Researcher: How does a nanobody grip a surface where greasy and aromatic side chains lie among charged ones? On this Flavobacterium endonuclease, W60, I91 and L98 share the site with E61, R96 and E101.

The target sequence is MFQTVGEHNYFVYILTNKSKSVLYIGFTTNLKDRLHFHQNQEAHSKSFTARYNCFYLIYWEHYTDVQLAIDRETQLKKWSRIKKDDLINKINPDWRFLNEEI

The starting nanobody, our first reference, is QVQLQESGGGLVQAGGSLRLSCAASERISGLYVVGWFRQAPGREREFLAQITWGRGYTYYAESVKDRTTISRDNAKNTVYLEMNNLNADDTGIYFCAAALGMKLGKASYYSYWGQGTQVTVSS

In silico complex, binder last:
Amino acid sequence: MFQTVGEHNYFVYILTNKSKSVLYIGFTTNLKDRLHFHQNQEAHSKSFTARYNCFYLIYWEHYTDVQLAIDRETQLKKWSRIKKDDLINKINPDWRFLNEEI
Amino acid sequence: QVQLQESGGGLVQAGGSLRLSCAASERISGLYVVGWFRQAPGREREFLAQITWGRGYTYYAESVKDRTTISRDNAKNTVYLEMNNLNADDTGIYFCAAALGMKLGKASYYSYWGQGTQVTVSS
Repeated sequence: MFQTVGEHNYFVYILTNKSKSVLYIGFTTNLKDRLHFHQNQEAHSKSFTARYNCFYLIYWEHYTDVQLAIDRETQLKKWSRIKKDDLINKINPDWRFLNEEI
Repeated sequence: QVQLQESGGGLVQAGGSLRLSCAASERISGLYVVGWFRQAPGREREFLAQITWGRGYTYYAESVKDRTTISRDNAKNTVYLEMNNLNADDTGIYFCAAALGMKLGKASYYSYWGQGTQVTVSS
């Protein structure tokens, strides 16, 4: 079961496709439900994650302050691919898909 | 509410080693990271190492990575810090801390803190 801290929980996360060629940055208040949504989108969906099969969680952060989470999401979206890869390599060096661990 | 308790501090001779323990009051979720920090008098709290509870992925501060090992024992709900080749600059209060998520290396990311254990390195 996914554990949370108190009543206010905010998550910033990074998804990738199977080949790990594409990254998606997202924000949610319920990471498990959001991952389920990404995996179950209709095939004709116009969303980035559906179009690129970007369903696999490789990195996530937790916040109790919504503004800190929003600021972090904005920061990550502005980063180069190299800078995002560096972050991931430091804490998930195998680029393991974490969906079943949530 | 998880509570963390450090042990293993004390007086250590220069050139020697330390092994600190951090016991958690209840089972730690695999979604948590546990880290070790230290604070010398008059200095800011310094990150040393962290380990993800679930997979055991480690990350170390560059200044200590060549002589430091973090590990965990799931059965004992305990995280360990070993550091070799100690010198006077290693003197300080050592804290363990835990946070939900995967963030790297800043004390402000950590939600649960132990009381700390004093390590003093003598020549």

Modeller: Every structure and binding outcome here is computed, not measured. Numbering runs sequentially along each chain, with no antibody scheme.

Researcher: What is the outlook for complex formation with R55Y+Y57F+L104F in the binder?

Modeller: It is predicted to be disfavoured, with no reliable pose. In the reference, CDR2's R55 forms a salt bridge with target E101 and Y57 hydrogen-bonds to target D94, while CDR3's L104 rests on target K90 and I91. Losing a hydroxyl at 57 or crowding at 104 could matter, but the effects are entangled.

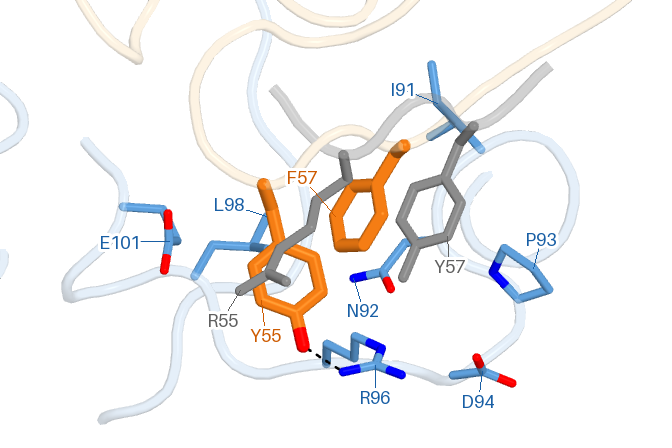
Binder Y57F and R55Y near target D94, R96 and E101, with old side chains gray, new ones orange and target residues blue. These views use one predicted model apiece and draw its polar contacts as dashes; only those that persist from model to model count as bonds in the text.

Researcher: Is L31E better, worse or the same?

Modeller: Worse, by prediction, and its placement is uncertain. CDR1's L31 lies against target F2, W60 and I102, a hydrophobic patch that probably suits a carboxylate poorly.

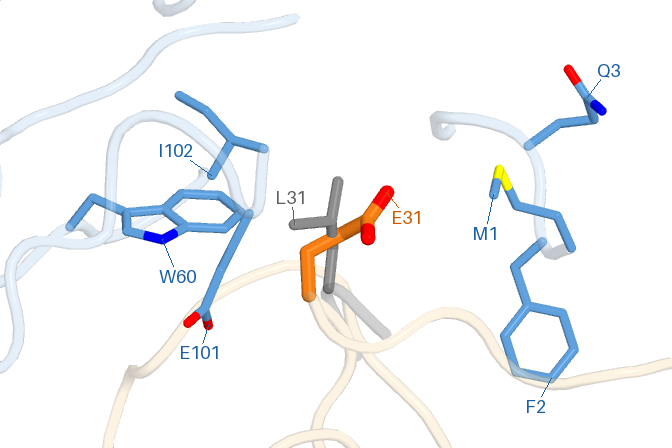
Binder L31E beside target F2, W60 and I102.

Researcher: Is binding lower or higher after L31K+T52W+L100N?

Modeller: Predicted lower, with no dependable structure. Besides charging position 31, this enlarges CDR2's T52 beside target I91 and puts a polar amide where CDR3's L100 covers target V5, W60 and H62. Any of these could be responsible.

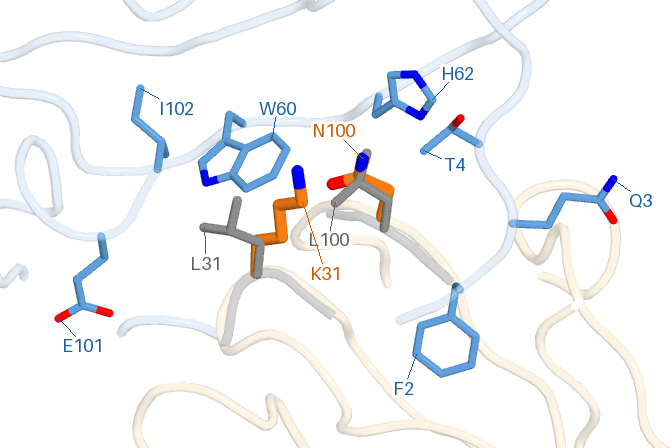
Binder L100N and L31K around target F2, W60 and H62.

Researcher: Does M102L+L104V compromise recognition?

Modeller: Yes, it is predicted to, and the pose is unresolved. CDR3's M102 nestles among target Y59, W60, I91 and L98, with a backbone hydrogen bond to W60. Both replacements remain hydrophobic, so shape may be the issue.

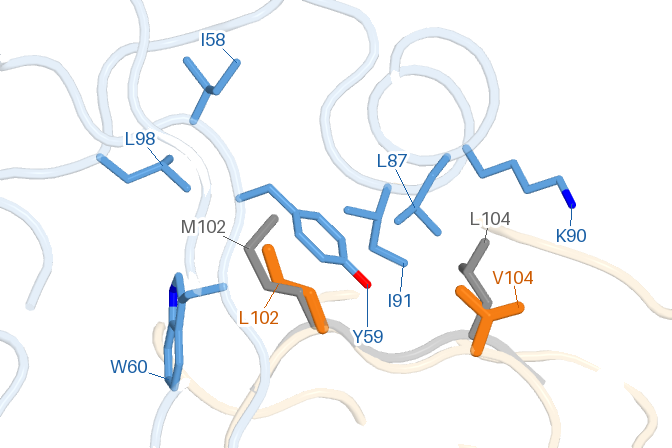
Binder M102L and L104V near target W60, K90 and I91.

Researcher: Should R55L+M102G+K103G be avoided?

Modeller: Yes, predicted binding drops steeply, leaving no trustworthy pose. The mutant removes R55's salt bridge, M102's hydrophobic contacts and K103's hold on target E61, Y63 and the H62 backbone. Adjacent glycines might also loosen CDR3.

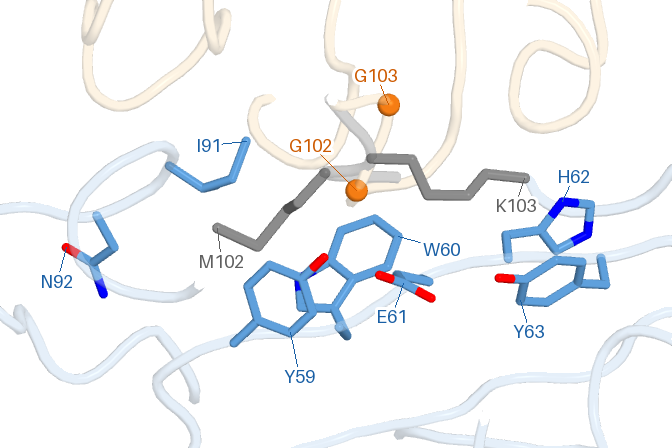
Binder M102G and K103G along target W60, E61, H62 and Y63.

Researcher: Suppose R55Y were present alone. Would the binder be poorer?

Modeller: No, it is predicted to be better. Arginine paired with target E101 but sat close to the like-charged R96. Tyrosine hydrogen-bonds to E101 and lies against R96 and L98, plausibly keeping a polar link without the repulsion. Binder Y32 also gains a hydrogen bond to target Q3. This becomes the reference.

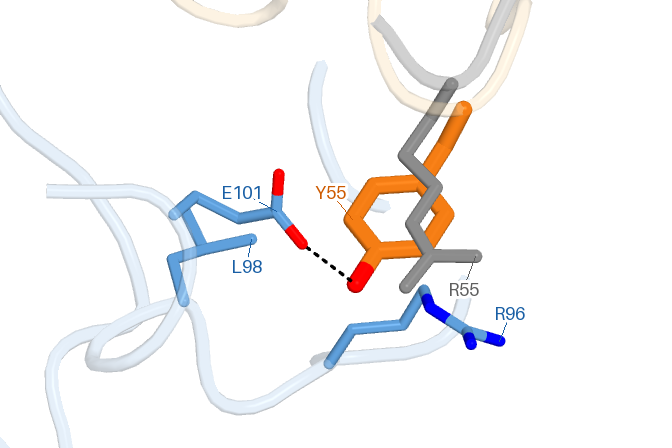
Binder R55Y beside target R96, L98 and E101.

Researcher: What does Y57W do to complex formation?

Modeller: It is predicted to hinder it. Tryptophan keeps the hydrogen bond to target D94 and the contacts with N92, P93 and R96, and adds I91 and L98. Binder Y32 loses its bond to Q3, but the local contacts don't explain the decline.

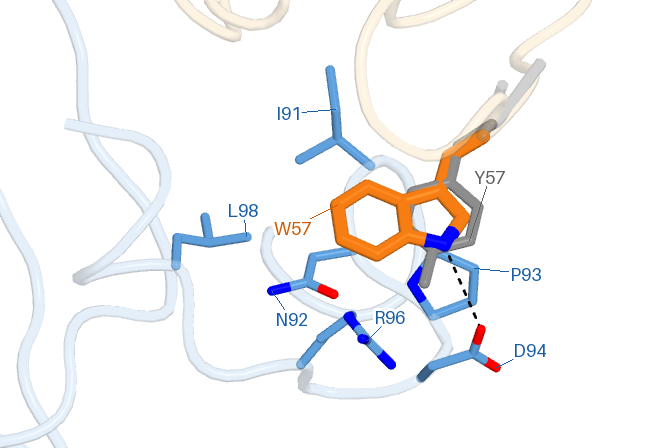
Binder Y57W near target N92, P93, D94 and R96.

Researcher: How does G101N compare with the reference?

Modeller: About the same in the prediction. This CDR3 glycine only grazes target W60, whereas asparagine reaches E61 and H62. Hydrogen bonds appear from binder L100 and K103 and vanish from Y32 and Y55, perhaps cancelling out. Glycine stays.

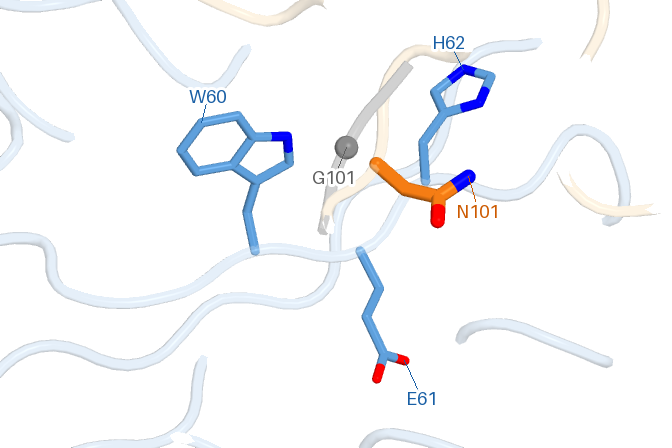
Binder G101N beside target W60, E61 and H62.

Researcher: Does Y55L+K106R lower or raise binding?

Modeller: It lowers predicted binding. Leucine keeps target R96 but loses L98 and the hydrogen bond to E101. In CDR3, neither lysine nor arginine at 106 makes steady contact, so the losses at 55 seem to go uncompensated in this setting.

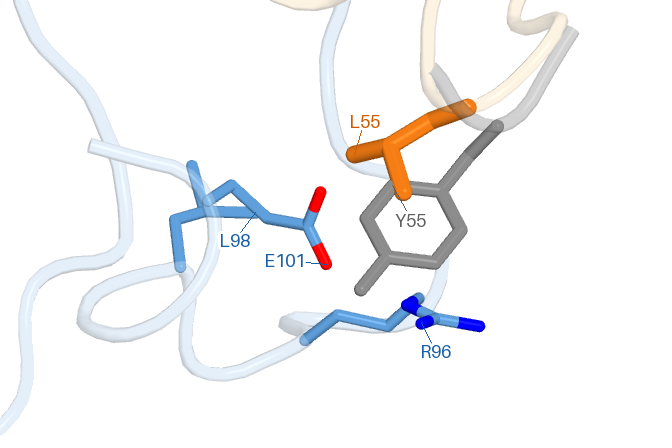
Binder Y55L near target R96, L98 and E101.

Researcher: Does recognition suffer with K103G+K106R?

Modeller: No, predicted recognition improves. Glycine gives up K103's contacts, but R106 now forms a salt bridge with target E61 and a hydrogen bond to Y63, despite nearing the positive R72. Binder Y109 also reaches E61. Removing the lysine may make room for them. Both mutations enter the reference.

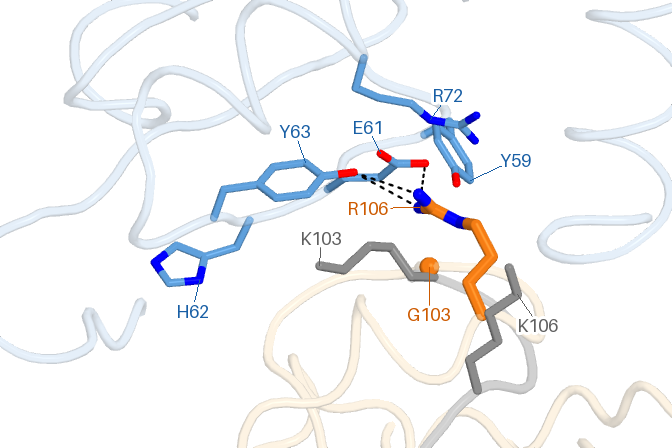
Binder K103G and K106R around target E61, Y63 and R72.

Researcher: Is T52H+R106Y one to avoid?

Modeller: Yes, binding is expected to fall. Histidine loses threonine's contact with target I91. Y106 merely brushes target R72, without arginine's links to E61 and Y63. Either loss could contribute.

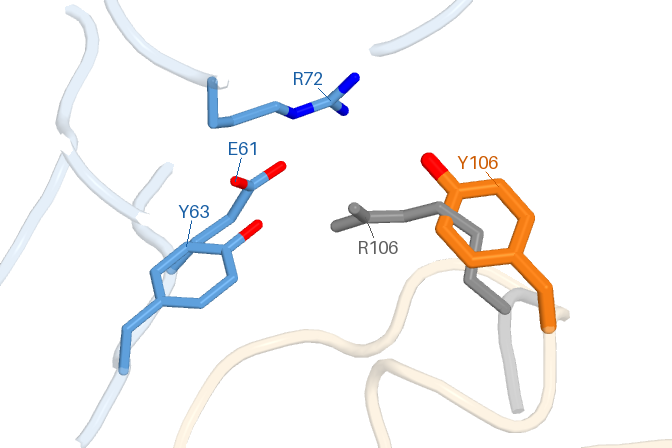
Binder R106Y near target E61, Y63 and R72.

Researcher: Would L31G+Y55L+L104P make a poorer binder?

Modeller: No, a better one in the prediction. L55 lacks tyrosine's hydrogen bond but now touches target R96, L98 and E101. G31 and P104 make only glancing contact where leucines had lain against target W60 and I91, and R106 loses its bonds to E61 and Y63. Binder Y59 gains target I91, and L100 gains V5. The contacts hardly explain the improvement, though the loops may settle differently. All three carry forward.

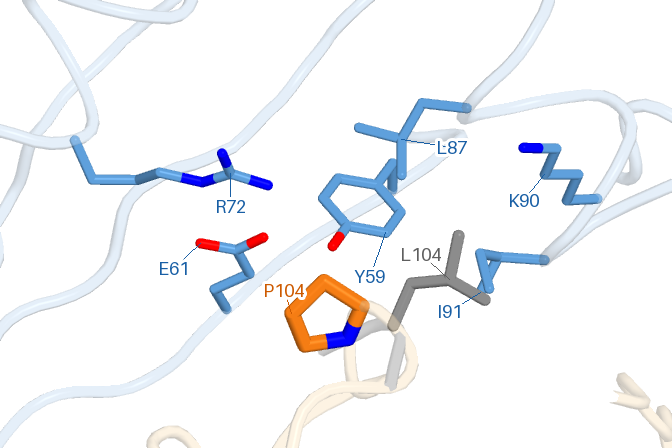
Binder L104P among target Y59, E61, R72 and I91.

Researcher: How should Y59W+G101W+G103F affect complex formation?

Modeller: It is predicted to be strongly disfavoured, with no credible pose. CDR2's Y59 rests on target K90 and I91, while both glycines skim the target surface. Larger rings at all these positions may simply not fit.

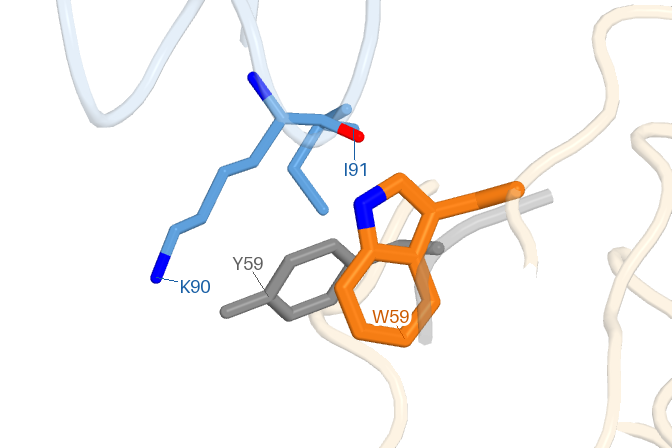
Binder Y59W beside target K90 and I91.

Researcher: Is Y32K+L55P+Y57R better, worse or unchanged?

Modeller: Predicted far worse, and it cannot be placed reliably. Y32 lightly touches target Q3 and V5, L55 covers L98, and Y57 bonds to D94. Arginine could repel target R96 and proline could distort CDR2, but no single cause is isolated.

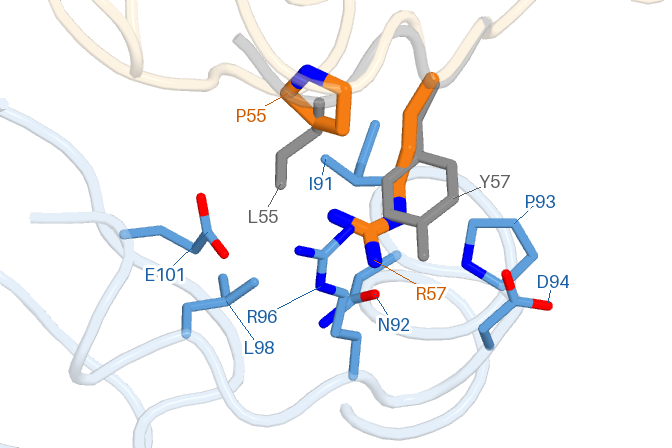
Binder Y57R and L55P laid onto the reference pose near target D94, R96 and L98.

Researcher: Is binding lower or higher with G101D?

Modeller: Much lower, by prediction, with an uncertain pose. Glycine sits by target W60, and the similarly sized asparagine was tolerated in an earlier reference, where it touched E61. That suggests repulsion between aspartate and E61 more than a lack of room.

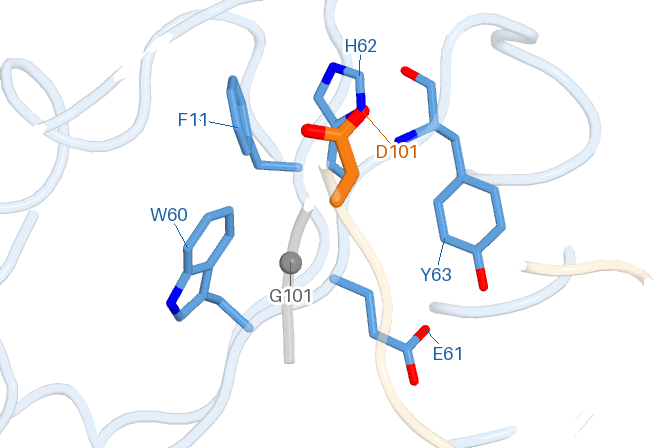
Binder G101D laid onto the reference pose near target W60, E61 and H62.

Researcher: Does Y32Q compromise recognition?

Modeller: Yes, severely in the prediction. CDR1's tyrosine only brushes target Q3 and V5, and glutamine shifts to F2. Binder L100 loses its packing against target W60, though it gains a backbone hydrogen bond there, and L55 loses E101. The ring may support the neighbouring loops, but the contacts leave the size of the drop unexplained.

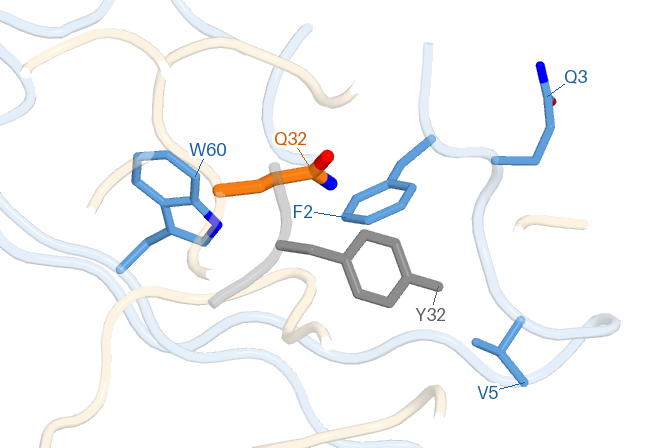
Binder Y32Q near target F2, Q3, V5 and W60.

Researcher: Which design comes out best overall?

Modeller: The one carrying L31G+R55L+K103G+L104P+K106R. It is predicted to bind far better than the start, with a confidently modelled interface.

Its sequence is QVQLQESGGGLVQAGGSLRLSCAASERISGGYVVGWFRQAPGREREFLAQITWGLGYTYYAESVKDRTTISRDNAKNTVYLEMNNLNADDTGIYFCAAALGMGPGRASYYSYWGQGTQVTVSS

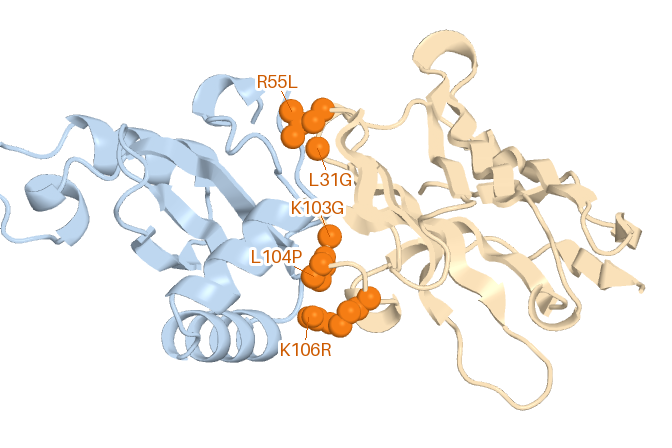
The final complex, with the target pale blue, the binder pale orange and side chains differing from the start as orange spheres.

Researcher: What does this target want from a binder?

Modeller: The predictions favour hydrophobic cover around target W60, supplied by binder L100 and M102, with M102 also bonding to its backbone. They favour tyrosines: Y57 at target D94, Y59 over K90 and I91, Y109 along E61 to Y63 where K103 once sat, and Y32 despite its light contact. Position 55, facing target R96, does well uncharged, as tyrosine or, in the right company, leucine. G31, G103, P104 and R106 are favoured only as parts of combinations.

The predictions argue against acidic residues at binder positions 31 and 101, tryptophan at 57, glutamine at 32, and several bulky additions at once across 59, 101 and 103.